The binder covers a largely helical surface of an acyl carrier protein from Bradyrhizobium, where aspartates lie among aromatic and aliphatic side chains. The binder is an antibody Fv, numbered sequentially along each chain. All structures and binding outcomes here come from computation, not experiment.

Target: MTTTRDRVEQYVLDYFHRQWPSATDGTSLADDLGLDAYDIYDIGRHLRGWRGASYTPSEFAACAKVKDIVTLIFQKVHVAEG

Starting design: VH: EVQLVQSGAEVKKPGASVKVSCKASGYDITKYKMYWVRQAPGQGLEWIGEIYLFRNRINFNEKFKSRATLTVDTSTSTAYLELSSLRSEDTAVYYCARGPRLAYWGQGTLVTVSS VL: DIQMTQSPSSLSASVGDRVTITCKASQNIINLLAWFQQKPGKAPKGLIYSISNLESGVPSRFSGSGSGTDFTLTISSLQPEDFATYYCQQKGRYSLTFGQGTKVEIK

Predicted structure:
Amino acid sequence: MTTTRDRVEQYVLDYFHRQWPSATDGTSLADDLGLDAYDIYDIGRHLRGWRGASYTPSEFAACAKVKDIVTLIFQKVHVAEG
Amino acid sequence: EVQLVQSGAEVKKPGASVKVSCKASGYDITKYKMYWVRQAPGQGLEWIGEIYLFRNRINFNEKFKSRATLTVDTSTSTAYLELSSLRSEDTAVYYCARGPRLAYWGQGTLVTVSS
Amino acid sequence: DIQMTQSPSSLSASVGDRVTITCKASQNIINLLAWFQQKPGKAPKGLIYSISNLESGVPSRFSGSGSGTDFTLTISSLQPEDFATYYCQQKGRYSLTFGQGTKVEIK
Repeated sequence: MTTTRDRVEQYVLDYFHRQWPSATDGTSLADDLGLDAYDIYDIGRHLRGWRGASYTPSEFAACAKVKDIVTLIFQKVHVAEG
Repeated sequence: EVQLVQSGAEVKKPGASVKVSCKASGYDITKYKMYWVRQAPGQGLEWIGEIYLFRNRINFNEKFKSRATLTVDTSTSTAYLELSSLRSEDTAVYYCARGPRLAYWGQGTLVTVSS
Repeated sequence: DIQMTQSPSSLSASVGDRVTITCKASQNIINLLAWFQQKPGKAPKGLIYSISNLESGVPSRFSGSGSGTDFTLTISSLQPEDFATYYCQQKGRYSLTFGQGTKVEIK
């Protein structure tokens, strides 16, 4: 059984694995990958396949690890089954 | 241990080019941005540009864009700044520095441009 | 393009003084604002990143604050090793800008 968050996580990890095959949700964006907030914003723009996401560079500046990107995208595209 | 070791001082005539090297050790040179910053005698810091080979990105300060070239030789783990059409105001110490927060700096390379 | 203007350009202070340096951006910036210390003949050294976070090994007498266009570096009790030139630095999407520097000298 796969939750929406699980699907967002896999989508994000699939993107990172194109360039960093050993990346995990615990991978540090700055320390392990050398990314700044604008790098992360550009990555988020490429991850726009989860439609309706609207985020700013400031929101991505708060991300420290891959899992924080997952959380941010999930929060922006989270579906309340209503 | 991360180290950035730069080539030695250069003396150039106006109109010439200079190529400053920055040899990286202690990490994979392709994983992090390399910044180039200069400082004229008695002056402040001025960003020239940055190269991030892993992401195929090069950005320049517009002031230098037409005259500066940034490259990386991965086989020798060495980054290069080439600056052409040199003028006397290009006299400066040239630094390489590693991202993301410019935490590691080379020792600097003095380039003197004089007739 | 974004200009970073530091104030003052220089100051004289005594050991133990509280020192405040300001940095003003020509337009609103995101919070990628850093402070560097540079001593004569040496490469700059990072002090603070993302406005208020101390780099590893930096003494707690250094602190940073600000938002939008106005940012401050504070040294709560100046020590002999703190006499240096200080630069603020802003990182944009395609650019990086330093302030012109503030020289802190012994009174």

Binder residues are labelled heavy-chain or light-chain; all others belong to the target.

## Candidate 1

Q: Heavy-chain K31 grazes L33 and G34, heavy-chain R101 grazes A30, and light-chain I30 rests on Y38. What does heavy-chain K31T + R101K + light-chain I30T do?

A: Predicted affinity holds level, and the starting design stays. The new lysine pairs with D31, but packing on Y38 fades and heavy-chain Y52 loses its hydrogen bond to L33, perhaps cancelling the benefit.

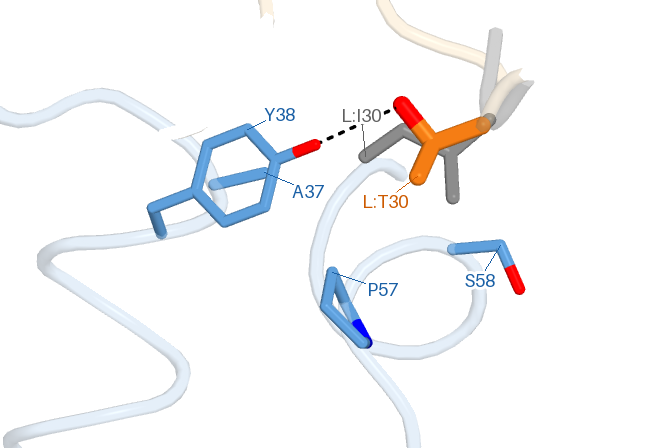
Light-chain I30T near Y38 and P57, with the old side chain gray, the new one orange and target residues blue. Only one of the repeated predictions is pictured each time, with dashes for its possible hydrogen bonds; the text counts only contacts that most of the models share.

## Candidate 2

Q: Heavy-chain Y35 skims D36, heavy-chain P100 meets A30, and light-chain G92 skims Y38. How does heavy-chain Y35Q + P100T + light-chain G92N fare?

A: Predicted affinity falls. The model cannot place this candidate reliably, so contacts offer no explanation.

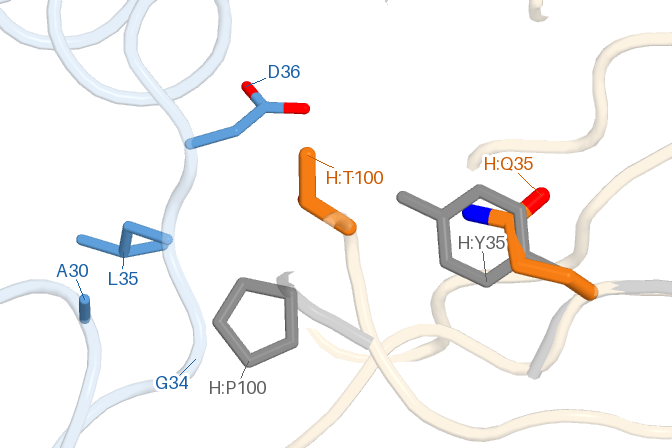
Heavy-chain P100T + Y35Q overlaid on the earlier pose, near A30 and D36.

## Candidate 3

Q: Heavy-chain R57 forms a salt bridge with D39, light-chain L32 contacts A37 and Y38, and light-chain R93 contacts Y38 near the like-charged R45. What about heavy-chain R57Q + light-chain L32F + R93A?

A: The prediction hardly moves. Phenylalanine meets A37 and A61, and heavy-chain R55 pairs with D42, possibly offsetting the lost D39 bridge and weaker Y38 packing.

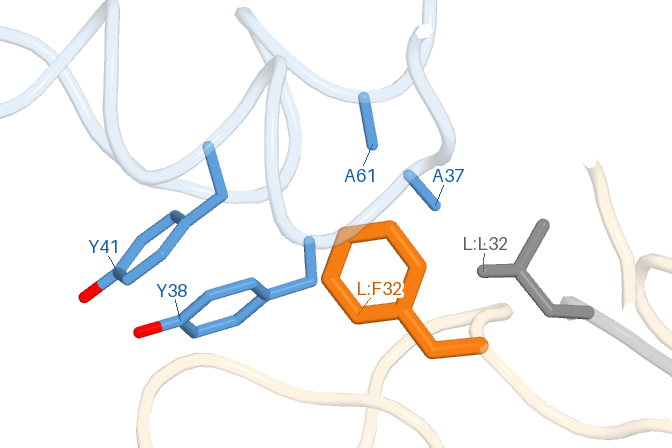
Light-chain L32F beside A37, Y38 and A61.

## Candidate 4

Q: Heavy-chain F54 lies against Q19 and W20, while heavy-chain R57 pairs with D39. Does heavy-chain F54M + R57H matter?

A: Predicted affinity is about unchanged. Methionine still covers W20, and its backbone hydrogen-bonds to Q19. Histidine makes no lasting contact, suggesting that the arginine's bridge is dispensable.

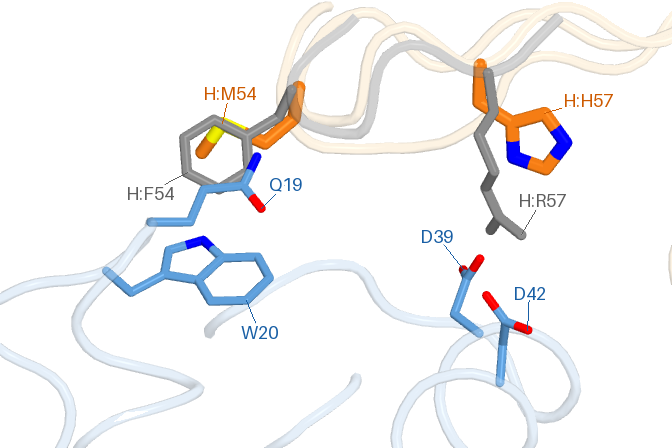
Heavy-chain F54M + R57H near Q19, W20 and D39.

## Candidate 5

Q: Heavy-chain K33 bridges D36 and D39, and light-chain L32 touches A37 and Y38. What follows from heavy-chain K33R + light-chain L32F?

A: A predicted gain makes this the best design so far. Arginine keeps both bridges, while phenylalanine extends the packing to Y41 and A61. Arginine's broad charged tip and the larger ring could each help.

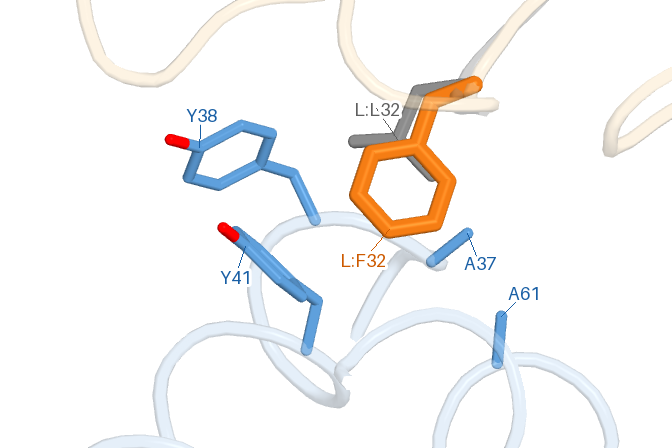
Light-chain L32F among A37, Y38, Y41 and A61.

## Candidate 6

Q: Heavy-chain F54 contacts Q19 and W20, light-chain F32 spans A37, Y38, Y41 and A61, and light-chain R93 now meets Y38 and D42. How does heavy-chain F54L + light-chain F32Y + R93K compare?

A: It is about as likely to bind, by the model, and is not kept. Tyrosine packs only against A37, but leucine retains W20 and lysine retains the D42 bridge, which may suffice.

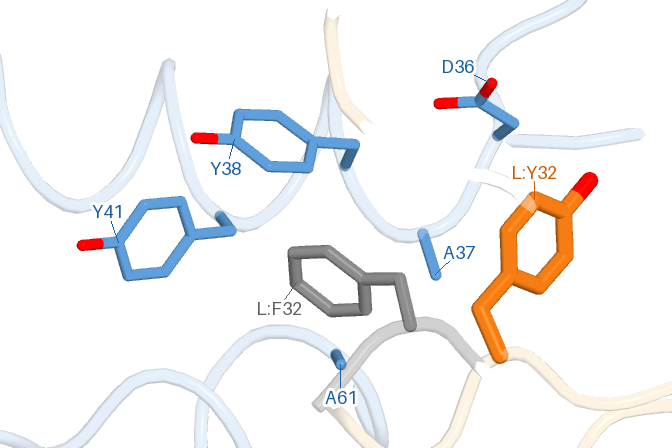
Light-chain F32Y near A37, Y38 and Y41.

## Candidate 7

Q: Heavy-chain Y52 lightly touches L33 through L35 and D39, while light-chain R93 holds Y38 and D42. What does heavy-chain Y52K + light-chain R93Y bring?

A: A large predicted loss, with no dependable pose. Removing a ring beside L35 or a positive charge beside D42 could be responsible.

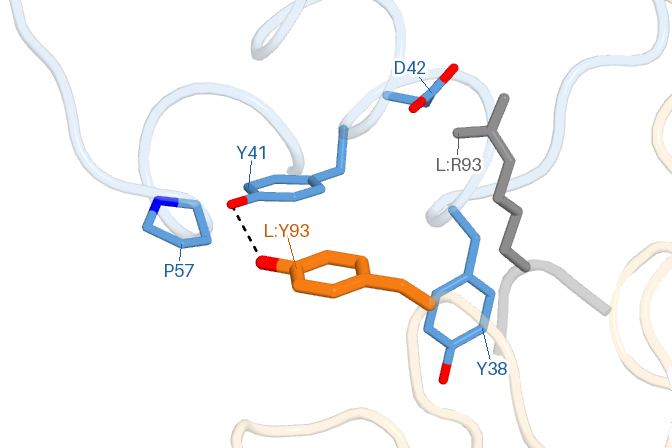
Light-chain R93Y near Y38 and D42.

## Candidate 8

Q: Light-chain F32 covers A37, Y38, Y41 and A61, and light-chain G92 brushes Y38. Where does light-chain F32V + G92A lead?

A: Predicted affinity rises, and this becomes the best design so far. Both new residues touch the target only lightly, so their contacts do not explain the gain. Heavy-chain R101 acquires a bridge to D31, and alanine may stiffen its loop.

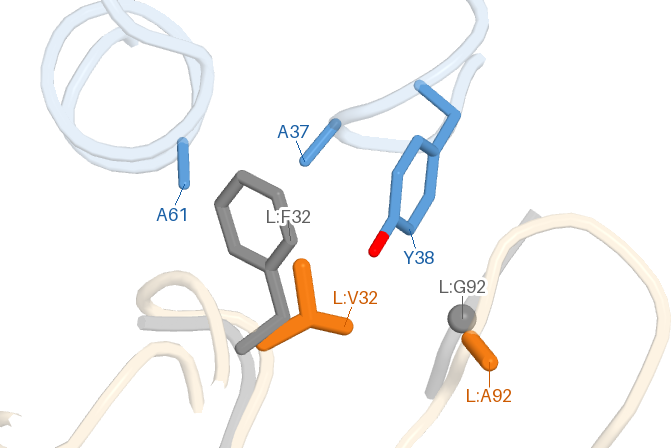
Light-chain F32V + G92A near A37, Y38 and A61.

## Candidate 9

Q: Heavy-chain F54 sits against Q19 and W20, and light-chain I30 against Y38 and P57. What happens with heavy-chain F54S + light-chain I30Y?

A: Predicted affinity falls sharply. Serine bonds to Q19 through its backbone but leaves W20, tyrosine meets S58 instead, and the D31 and D42 bridges vanish. Since methionine and leucine are tolerated opposite W20, lost hydrophobic bulk is a plausible cause.

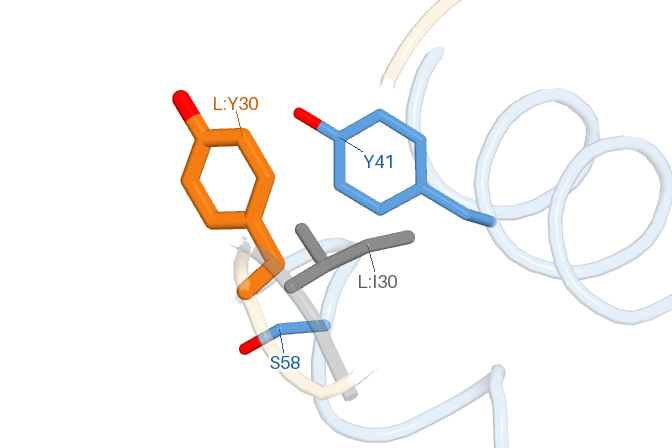
Light-chain I30Y near Y41 and S58.

## Candidate 10

Q: Heavy-chain R33 bridges D36 and D39, heavy-chain Y52 hydrogen-bonds to D39, and light-chain A92 skims Y38. What comes of heavy-chain R33K + Y52F + light-chain A92G?

A: It is far less likely to bind, by the model. Lysine keeps both bridges, but phenylalanine, now against L35, lacks the hydroxyl that reached D39. The D31 bridge also goes. Two earlier mutations are undone at once, so the blame cannot be assigned.

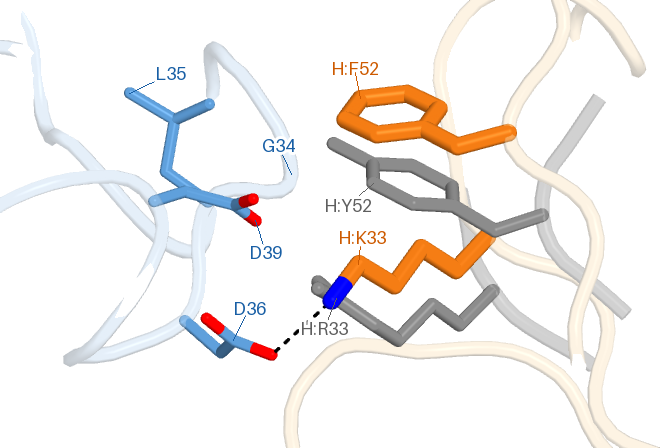
Heavy-chain R33K + Y52F near L35, D36 and D39.

## Candidate 11

Q: Light-chain I30 contacts Y38 and P57, and light-chain R93 contacts Y38 and pairs with D42. How does light-chain I30Q + R93L do?

A: The predicted loss is large. Glutamine shifts to Y41, and leucine keeps Y38 but cannot pair with D42. That missing bridge probably contributes, along with the loss of the one to D31.

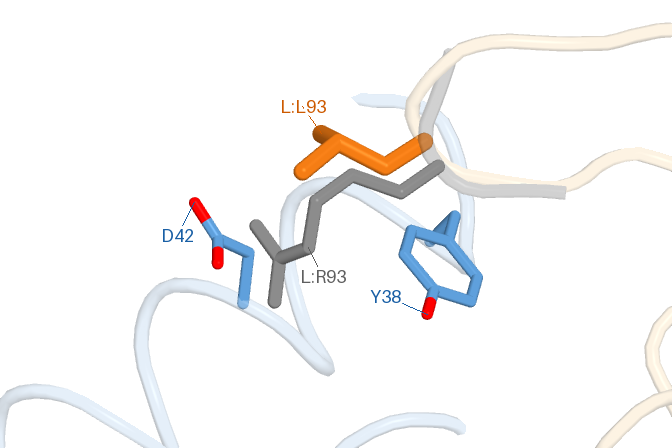
Light-chain R93L beside Y38 and D42.

## Candidate 12

Q: Heavy-chain R33 engages D36 and D39, while light-chain S50 has no stable contact. What is the effect of heavy-chain R33K + light-chain S50G?

A: Predicted affinity falls steeply, and the pose is uncertain. Sharing heavy-chain R33K with candidate 10 hints that arginine suits these aspartates better, though neither candidate isolates it.

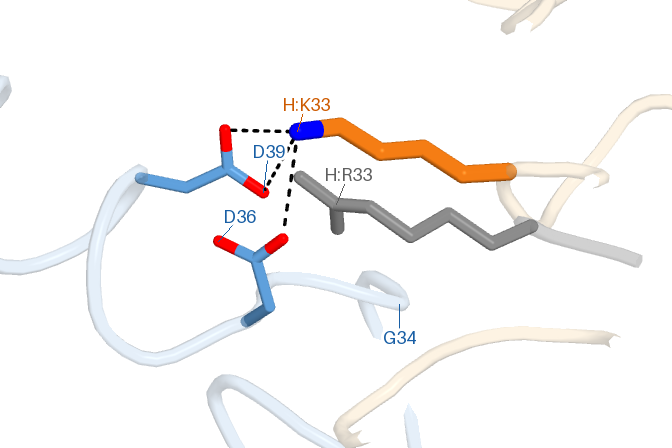
Heavy-chain R33K near D36 and D39.

## Candidate 13

Q: Heavy-chain R33 pairs with D36 and D39, and light-chain N31 grazes S58 and A61. What about heavy-chain R33F + light-chain N31H?

A: The model finds binding much less likely and settles on no pose. A neutral ring cannot balance the aspartates' charge, which seems the likelier problem.

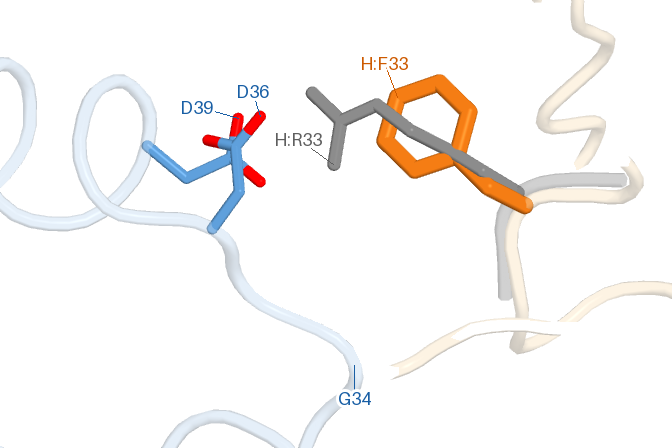
Heavy-chain R33F overlaid on the earlier pose, near D36 and D39.

## Candidate 14

Q: Heavy-chain Y32 hydrogen-bonds to the D31 and D32 backbone, heavy-chain R55 skims Q19 and W20, and heavy-chain P100 nestles against A30 and G34 through D36. How does heavy-chain Y32M + R55Q + P100Y fare?

A: Predicted affinity falls a long way. Methionine packs without those hydrogen bonds, glutamine just brushes D39, and the new tyrosine misses G34. Lost backbone recognition, charge or loop rigidity may each matter.

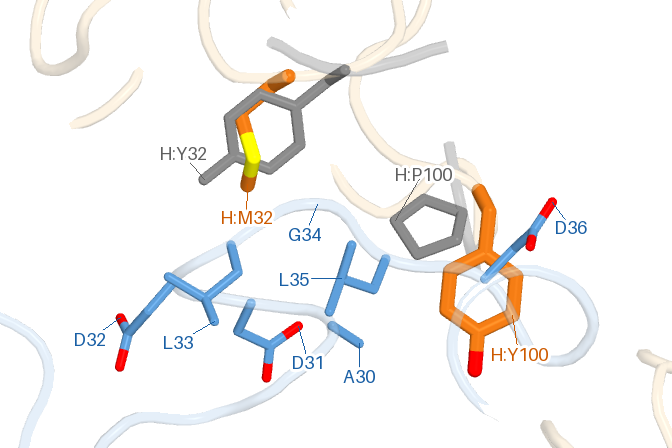
Heavy-chain Y32M + P100Y along A30 through D36.

## Candidate 15

Q: Heavy-chain K31 brushes L33 and G34, light-chain N31 brushes S58 and A61, and light-chain R93 holds Y38 and D42. What does heavy-chain K31A + light-chain N31H + R93D yield?

A: A steep predicted loss, without a trustworthy pose. The new aspartate would probably repel D42, though the histidine also appears in candidate 13's loss.

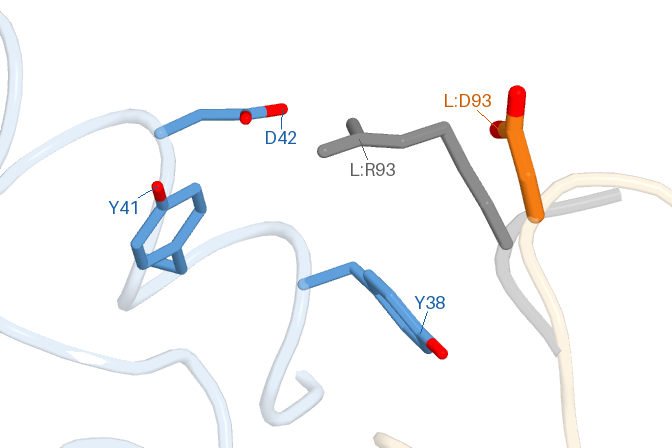
Light-chain R93D overlaid on the earlier pose, near Y38 and D42.

## Candidate 16

Q: Light-chain V32 skims A37 and A61, light-chain S50 lacks a lasting contact, and light-chain R93 meets Y38 and D42. What results from light-chain V32I + S50D + R93L?

A: Predicted affinity falls markedly, although isoleucine packs against A37 and A61, leucine covers Y38 and Y41, and heavy-chain R55 takes over D42. Making the binder more negative against an acidic surface may outweigh all that.

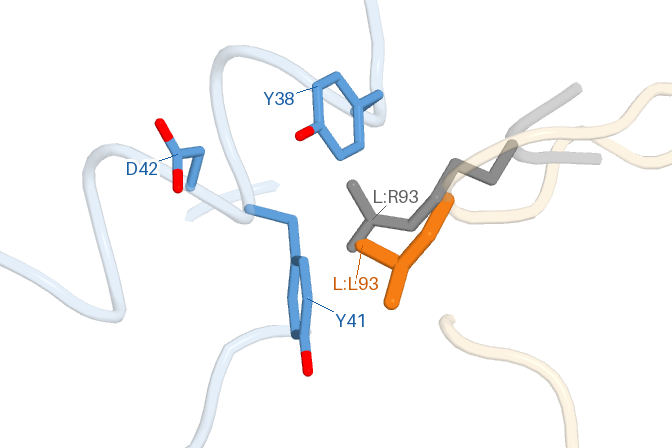
Light-chain R93L near Y38, Y41 and D42.

## Candidate 17

Q: Heavy-chain Y52 hydrogen-bonds to D39, heavy-chain F54 contacts Q19 and W20, and light-chain V32 grazes A37 and A61. How does heavy-chain Y52W + F54L + light-chain V32F compare?

A: It is more likely to bind, by the model, and becomes the best design so far. Tryptophan covers L35 and D39, leucine and heavy-chain R55 meet Q19 and W20, and phenylalanine contacts A37, Y38 and Y41. Broader packing plausibly outweighs the lost D39 hydrogen bond and D31 bridge.

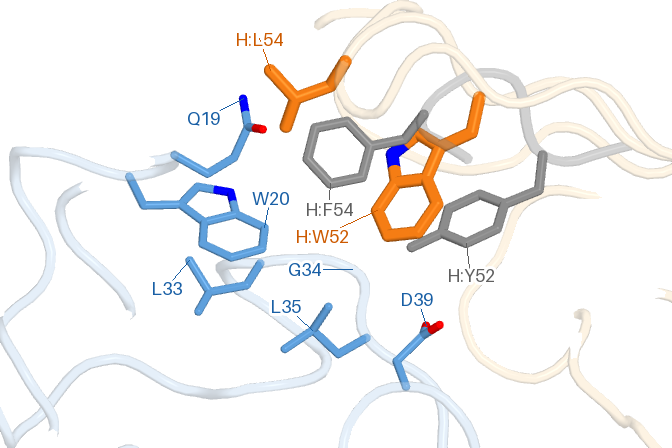
Heavy-chain Y52W + F54L near Q19, W20, L35 and D39.

## Candidate 18

Q: Heavy-chain K31 just reaches L33, and light-chain I29 has no regular contact. What does heavy-chain K31G + light-chain I29E change?

A: Predicted affinity stays about level, so neither mutation is kept. Glycine still grazes L33 and glutamate makes no steady contact, suggesting that both positions are peripheral.

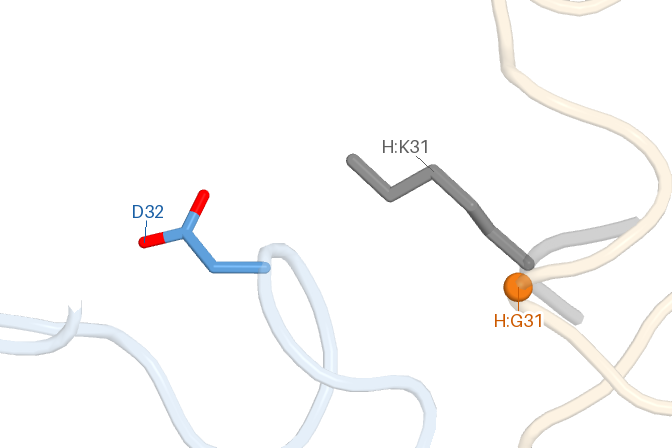
Heavy-chain K31G near D32.

## What this target wants

Candidate 17 is the overall best, carrying heavy-chain K33R + Y52W + F54L + light-chain L32F + G92A. Its predicted binding is far better than the starting design's, with moderate confidence in the modelled interface.

Final design: VH: EVQLVQSGAEVKKPGASVKVSCKASGYDITKYRMYWVRQAPGQGLEWIGEIWLLRNRINFNEKFKSRATLTVDTSTSTAYLELSSLRSEDTAVYYCARGPRLAYWGQGTLVTVSS VL: DIQMTQSPSSLSASVGDRVTITCKASQNIINFLAWFQQKPGKAPKGLIYSISNLESGVPSRFSGSGSGTDFTLTISSLQPEDFATYYCQQKARYSLTFGQGTKVEIK

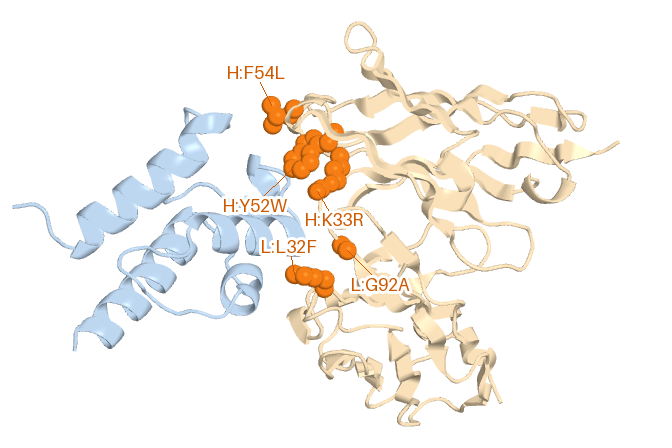
The final complex, with the target pale blue, the binder pale orange and side chains that differ from the start as orange spheres.

The predictions favor positive charge facing the aspartates: heavy-chain R33 at D36 and D39, light-chain K91 at D36, and arginine or lysine at light-chain 93 near D42.

Around these they favor packing: tryptophan at heavy-chain 52 over L35, and a sizeable hydrophobic residue at heavy-chain 54 against W20. Phenylalanine at light-chain 32 covers A37, Y38 and Y41, although valine also appears in a gain. Heavy-chain Y32 and P100, which follow the target's backbone around G34, are worth retaining, as is light-chain A92.

The predictions discourage removing the positive charge at heavy-chain 33, shrinking heavy-chain 54 to serine, adding acidic residues near the acidic surface, and replacing light-chain R93 with a neutral residue once it pairs with D42. Every candidate combines mutations, so each preference remains an inference.